# A nanobody against the KH-like domain of Der

The nanobody covered a surface of helices and adjoining loops, mixing nonpolar and charged side chains, on the KH-like domain of the GTPase Der from Lactobacillus helveticus. All structures and binding effects here were computed, not measured in a laboratory.

Target: QRIQSSVLNDLLLEASKLVPTPMIKGKRLRVYYMTQVSTNPPTFVVFVNDPELMHFSYERFLINQLRQNFDFAGTPIKILPRKRK

Starting binder: EVQLLESGGGEVQPGGSLRLSCAASGFTVSDAFMSWYRQAPGKQREWVSTILTNEDTNYAESVKGRFTISRDNAKNTLYLQMSSLRAEDTAVYYCAKWMPFKRQGNLIRKSEVYWGQGTLVTVKP

Numbering runs sequentially along each chain, without an antibody scheme. Edited residues always belong to the binder, and the residues they touch to the target.

1. The first round changed phenylalanine 33 to tryptophan and leucine 107 to asparagine. Phe33, in CDR1, lay against target Leu18 and Gln68; Leu107, in CDR3, had no steady partner. In this binder, the pair reduced predicted binding. The complex could not be modelled reliably, leaving the cause unknown.

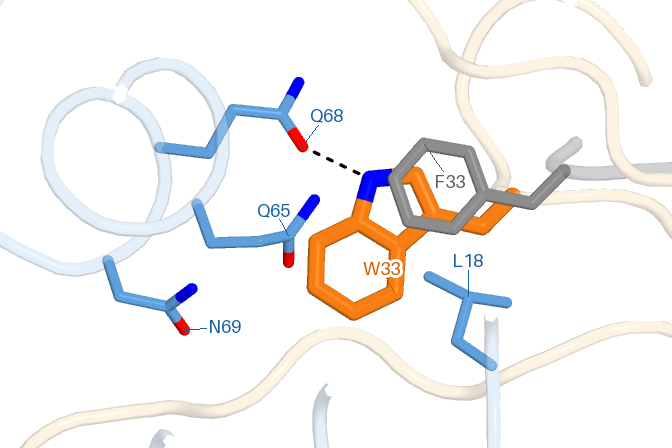
Phenylalanine 33 (gray) to tryptophan (orange), with target Leu18 and Gln68 (blue). Dashes in these pictures mark polar contacts in a single prediction; only those that persist from model to model count as bonds in the text.

2. Leucine 52 to phenylalanine altered a CDR2 residue resting on target Phe61. With this edit engineered in, the target was predicted to find the binder a looser partner. No dependable arrangement emerged to show why.

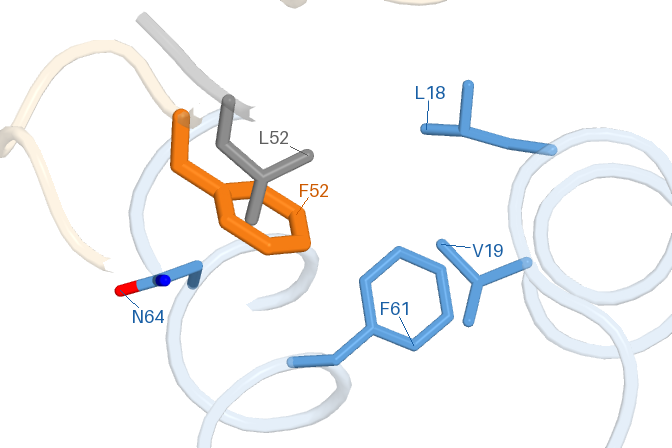
Leucine 52 to phenylalanine, with target Leu18, Val19 and Phe61.

3. Serine 35 to tyrosine accompanied asparagine 58 to threonine. Ser35, in CDR1, grazed target Leu18; Asn58, in CDR2, touched Val19 and hydrogen-bonded to the Ser57 backbone. Swapped into the running best, the edits severely impaired predicted binding. The binder's placement was uncertain, and neither edit could be blamed alone.

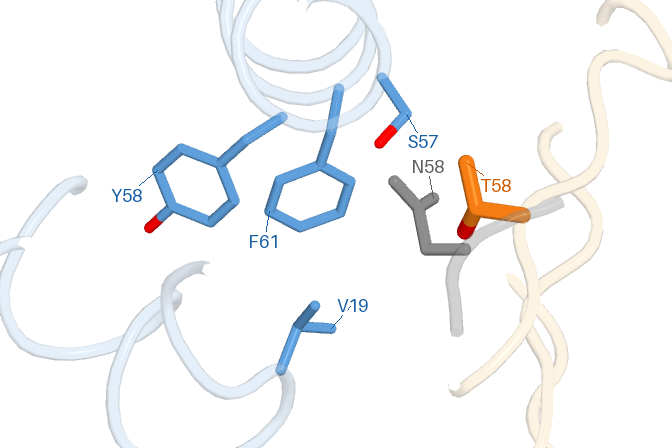
Asparagine 58 to threonine, with target Val19, Ser57 and Phe61.

4. Phenylalanine 33 to aspartate replaced the ring on target Leu18 and Gln68, while leucine 107 to lysine replaced an unengaged side chain. Following these edits, the modelled complex was far more stable, and this became the running best. Asp33 kept the Leu18 contact and Lys107 brushed Asp10, although binder Trp47 lost Val19 and binder Asp56 its hydrogen bond to Asn64. Charge attraction to Asp10 may have helped, but the contacts hardly explained so large a gain.

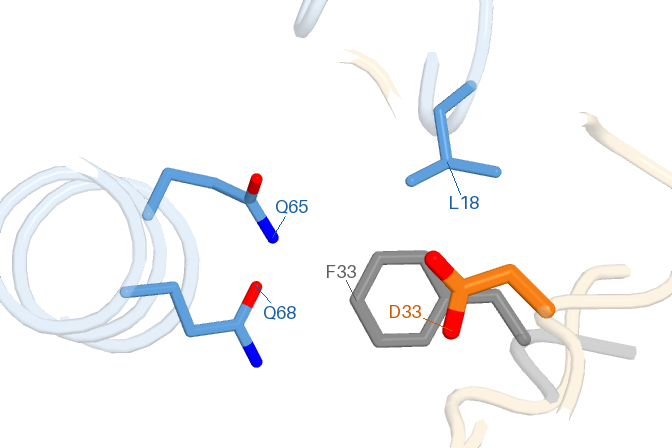
Phenylalanine 33 to aspartate, with target Leu18, Gln65 and Gln68.

5. Methionine 99 to threonine changed a CDR3 residue without lasting target contact. In this binder, the edit boosted predicted binding and was carried forward. Thr99 had no steady partner either, suggesting an indirect effect, perhaps on loop shape.

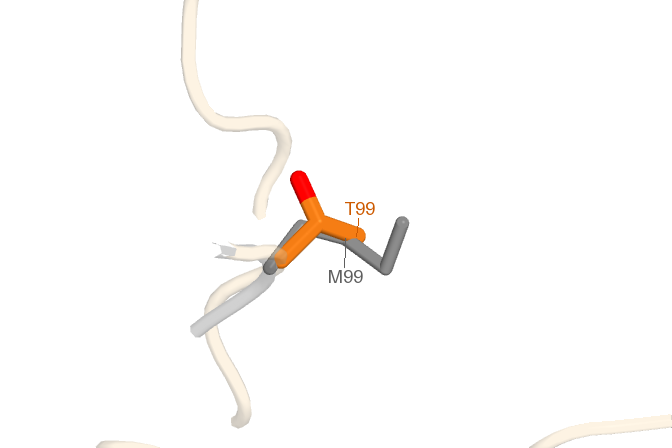
Methionine 99 to threonine, with no target residue close enough to draw.

6. Serine 111 to tryptophan enlarged a CDR3 residue whose backbone hydrogen-bonded to target Glu14. The target was predicted to find this variant a much looser partner. Trp111 kept the bond and pressed on Glu14 and Leu18, but binder Phe101 lost Leu18 and binder Lys110 lost Glu14. The bulky ring probably displaced its neighbours.

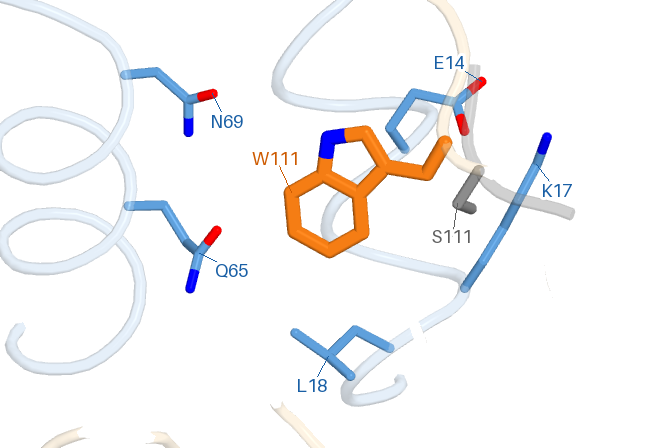
Serine 111 to tryptophan, with target Glu14, Lys17 and Leu18.

7. Phenylalanine 101 to valine came with asparagine 106 to leucine, both in CDR3. Phe101 spanned target Leu11, Glu14, Ala15, Leu18 and Asn69; Asn106 skimmed Gln4 and Val7. Swapped in, the pair scarcely altered predicted binding and was not kept. Val101 retained Glu14 and Leu18, and Leu106 grazed Val7. A new hydrogen bond from the binder's Ser111 backbone to Lys17 may have offset the smaller footprint.

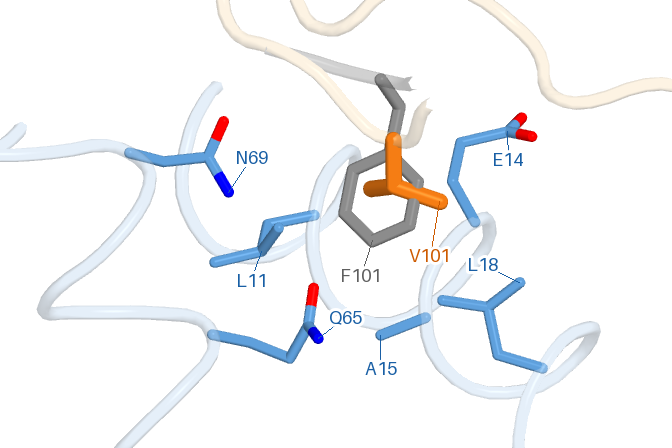
Phenylalanine 101 to valine, with target Leu11, Glu14 and Leu18.

8. Phenylalanine 101 to proline replaced the same broadly contacting ring, this time alone. Following the edit, the modelled complex was less stable. Pro101 reached target Leu11, Glu14 and Leu18 but not Ala15 or Asn69, and its rigid backbone may have suited the loop poorly.

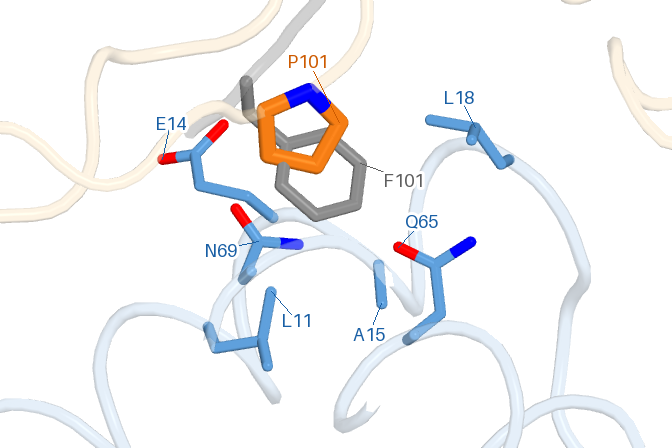
Phenylalanine 101 to proline, with target Leu11, Ala15 and Leu18.

9. Arginine 103 to glutamine joined serine 111 to arginine. Arg103, in CDR3, hydrogen-bonded to target Gln1 and leaned on Phe70; Ser111 bonded to Glu14. In this binder, the edits reduced predicted binding. Gln103 kept only Phe70, while Arg111 added Leu18 and binder Phe101 lost Ala15 and Leu18. As with tryptophan, crowding from position 111 was plausible.

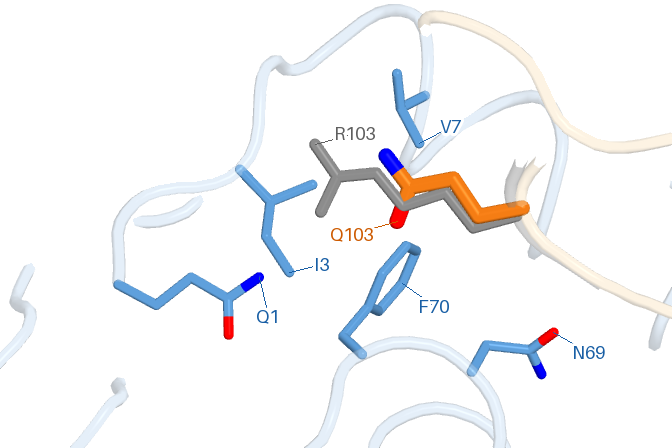
Arginine 103 to glutamine, with target Gln1 and Phe70.

10. Phenylalanine 101 to asparagine removed the ring lying between target Leu11 and Leu18, and lysine 107 to isoleucine replaced a residue skimming Val7 and Asp10. With both engineered in, the binder was a looser predicted partner. Asn101 touched only Glu14, and Ile107 nothing steadily. Lost nonpolar packing, lost charge attraction or both could have been responsible.

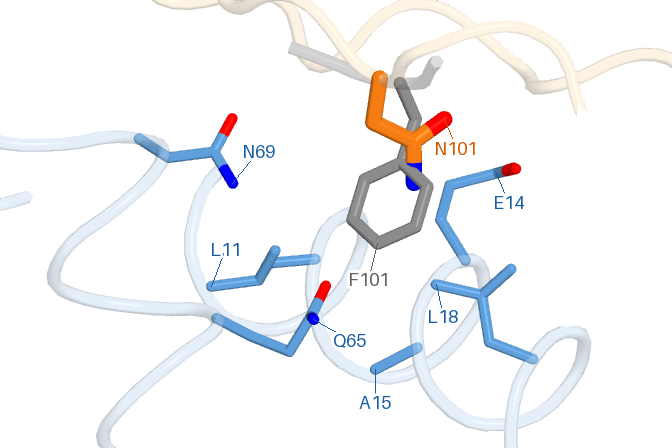
Phenylalanine 101 to asparagine, with target Leu11, Glu14 and Leu18.

11. Leucine 52 to phenylalanine returned in the newer background, where Leu52 still rested on target Phe61. Swapped into the running best, it greatly impaired predicted binding. Phe52 reached Leu18 and Val19 as well as Phe61, and binder Tyr37 and Trp47 gained hydrogen bonds to the target backbone, but binder Thr50 lost Val19. Despite the added contacts, the ring may have wedged the binder into a poorer fit.

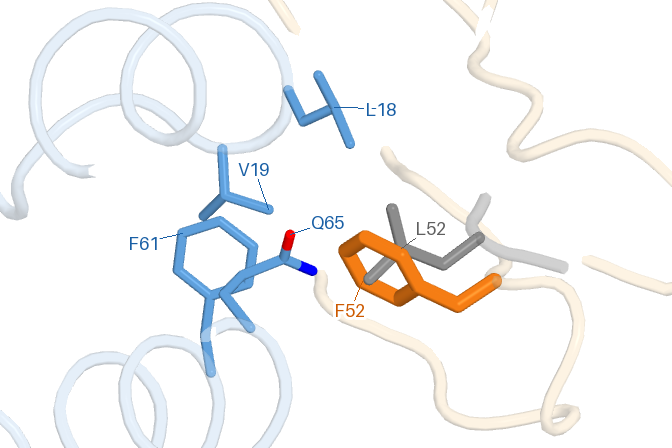
Leucine 52 to phenylalanine, with target Val19, Phe61 and Gln65.

12. Threonine 50 to valine accompanied phenylalanine 101 to threonine. Thr50, in CDR2, touched target Leu18 and Val19 and hydrogen-bonded to the Leu18 backbone; Phe101 covered the patch around Ala15. Following these edits, the modelled complex was about equally stable, and the running best stood. Val50 made only glancing contact, while Thr101 touched Glu14 and hydrogen-bonded to Asn69. That bond, and binder Leu52 reaching Leu18, perhaps compensated.

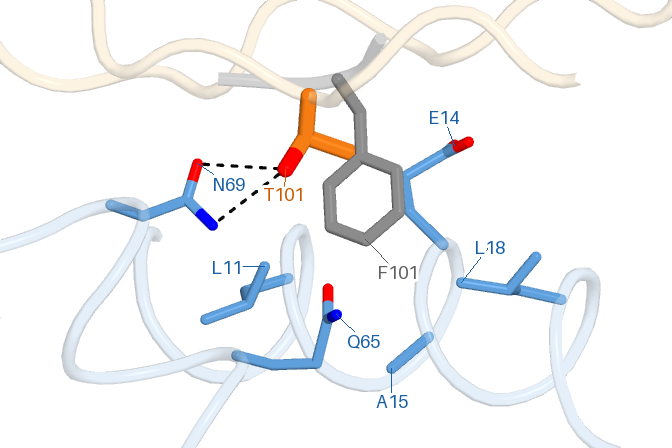
Phenylalanine 101 to threonine, with target Glu14 and Asn69.

13. Isoleucine 108 to aspartate changed a CDR3 residue seated on target Val7, Asp10, Leu11 and Phe70. In this binder, the edit reduced predicted binding. Asp108 held no steady contact, probably because a carboxylate suited neither the nonpolar patch nor the negative charge of Asp10.

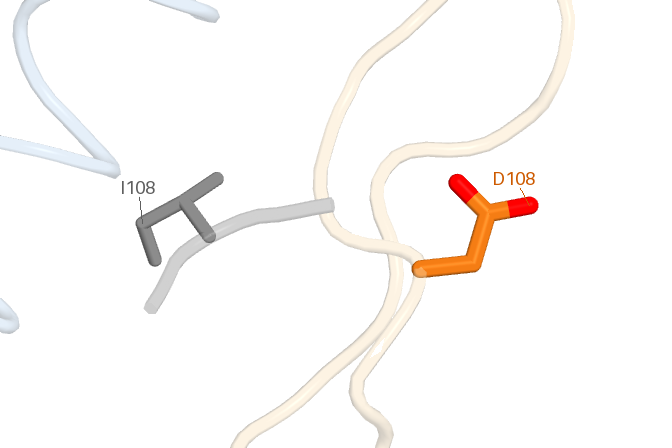
Isoleucine 108 to aspartate, with the old binder laid onto the new pose and no target residue close enough to draw.

14. Isoleucine 108 to histidine altered the same seat, while lysine 110 to asparagine replaced a residue against target Glu14. The target was predicted to find this binder a far looser partner. Asn110 kept Glu14, but His108 merely brushed Val7 and Asp10, and binder Phe101 lost Ala15 and Leu18. Weaker nonpolar packing and the missing positive charge may both have mattered.

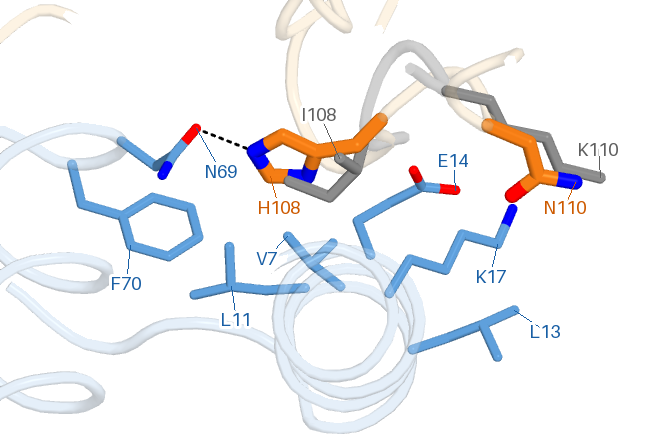
Isoleucine 108 to histidine and lysine 110 to asparagine, with target Val7, Leu11 and Glu14.

15. Phenylalanine 101 to asparagine was next paired with lysine 102 to leucine. Phe101 covered its helical patch, whereas Lys102 only grazed target Asn69. Swapped in, the edits impaired predicted binding. Leu102 still grazed Asn69, but Asn101 lacked any steady partner, making the missing ring the likelier cause.

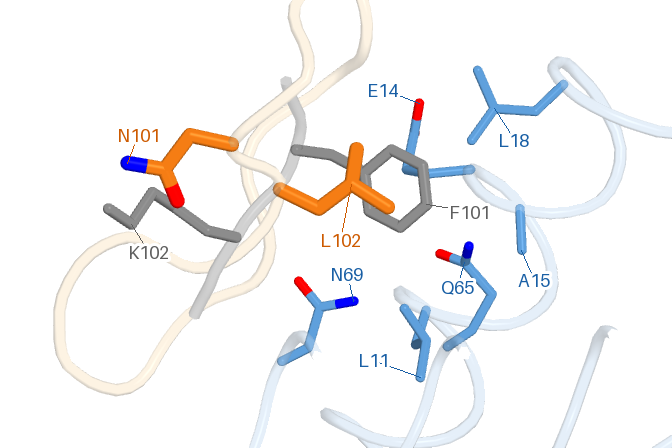
Phenylalanine 101 to asparagine and lysine 102 to leucine, with target Glu14, Leu18 and Asn69.

16. Asparagine 58 to tyrosine came with arginine 103 to methionine. Asn58 touched target Val19; Arg103 bonded to Gln1 and lay on Phe70. Following these edits, the modelled complex was more stable, and both entered the running best. Tyr58 bridged Val19 and Phe61, while Met103 bridged Val7 and Phe70. Either or both probably helped by burying more nonpolar surface.

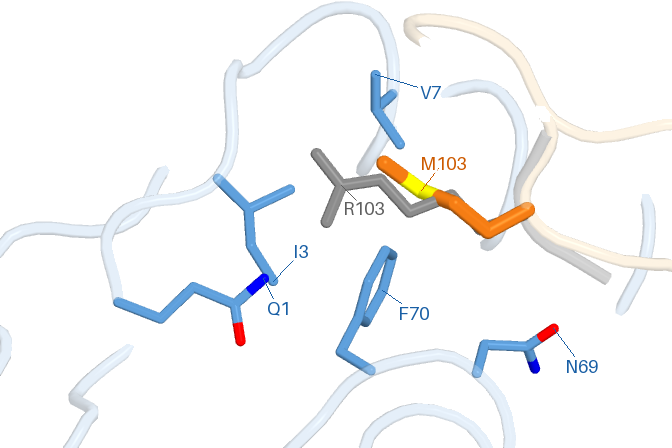
Arginine 103 to methionine, with target Gln1, Val7 and Phe70.

17. Tryptophan 98 to leucine and phenylalanine 101 to isoleucine replaced CDR3 rings, the first on target Lys17 and Leu18, the second on the patch around Ala15. In this binder, the pair reduced predicted binding. Leu98 kept the same partners, but Ile101 missed Leu11 and Asn69. The smaller side chains may together have covered the helix less fully.

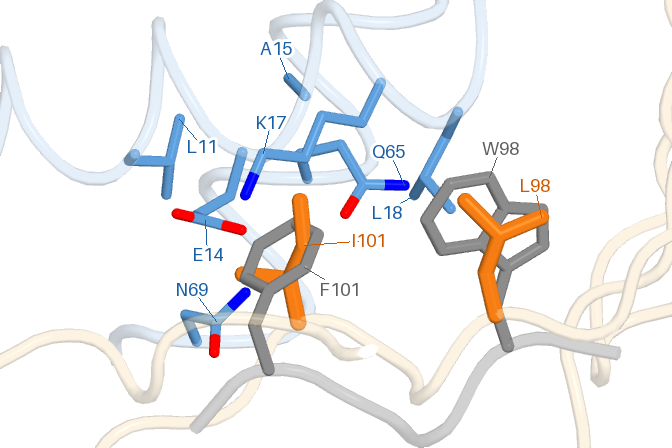
Tryptophan 98 to leucine and phenylalanine 101 to isoleucine, with target Leu11, Lys17 and Leu18.

18. Serine 35 to lysine joined isoleucine 108 to phenylalanine. Ser35 skimmed target Leu18; Ile108 sat on Val7, Asp10 and Leu11. With both engineered in, the binder was a much looser predicted partner. Lys35 hydrogen-bonded to the Lys17 and Leu18 backbone and Phe108 added Asn69, yet binder Trp47, Thr50 and Lys110 lost packing against Val19, Leu18 and Glu14, respectively. The extra bulk probably disturbed the surrounding fit.

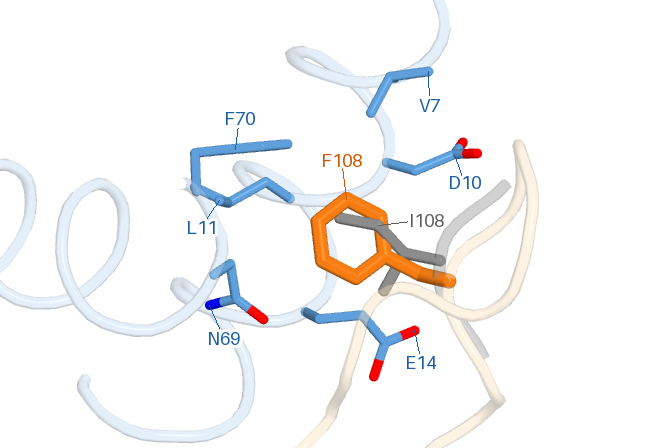
Isoleucine 108 to phenylalanine, with target Val7, Asp10, Leu11 and Asn69.

The best design overall came from round 16. It carried Asp33, Tyr58, Thr99, Met103 and Lys107, and was predicted to bind far better than the start.

Final binder: EVQLLESGGGEVQPGGSLRLSCAASGFTVSDADMSWYRQAPGKQREWVSTILTNEDTYYAESVKGRFTISRDNAKNTLYLQMSSLRAEDTAVYYCAKWTPFKMQGNKIRKSEVYWGQGTLVTVKP

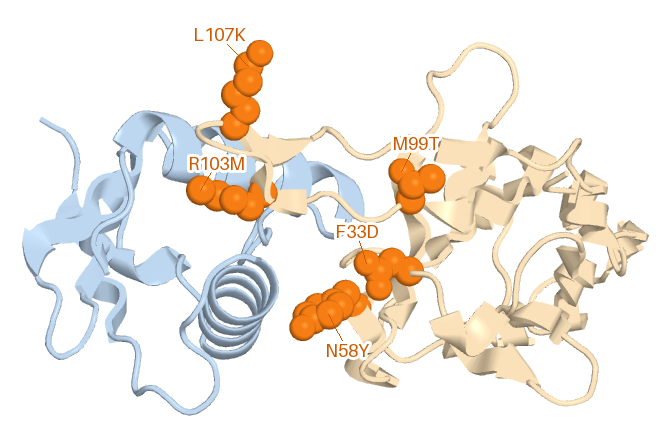
The final complex, with the target pale blue, the binder pale orange and side chains that differ from the start as orange spheres.

The predictions favored nonpolar cover at the main contacts: binder Trp98 and Phe101 around target Leu18, binder Ile108 and Met103 over target Val7, Leu11 and Phe70, and binder Trp47, Thr50, Leu52 and Tyr58 around target Val19 and Phe61. Binder Lys110 and Ser111 held target Glu14. Asp33 with Lys107 was favored as a pair, and Thr99 despite having no steady contact. Position 101 tolerated valine or threonine alongside other edits, though neither pairing brought a gain.

The predictions disfavored phenylalanine at 52, tryptophan at 111, proline at 101 and aspartate at 108. Paired edits also cautioned against asparagine at 101, rings at 108, arginine at 111 and large residues at 35. Added contacts tended to lower predicted binding when a bulkier side chain cost its neighbours theirs.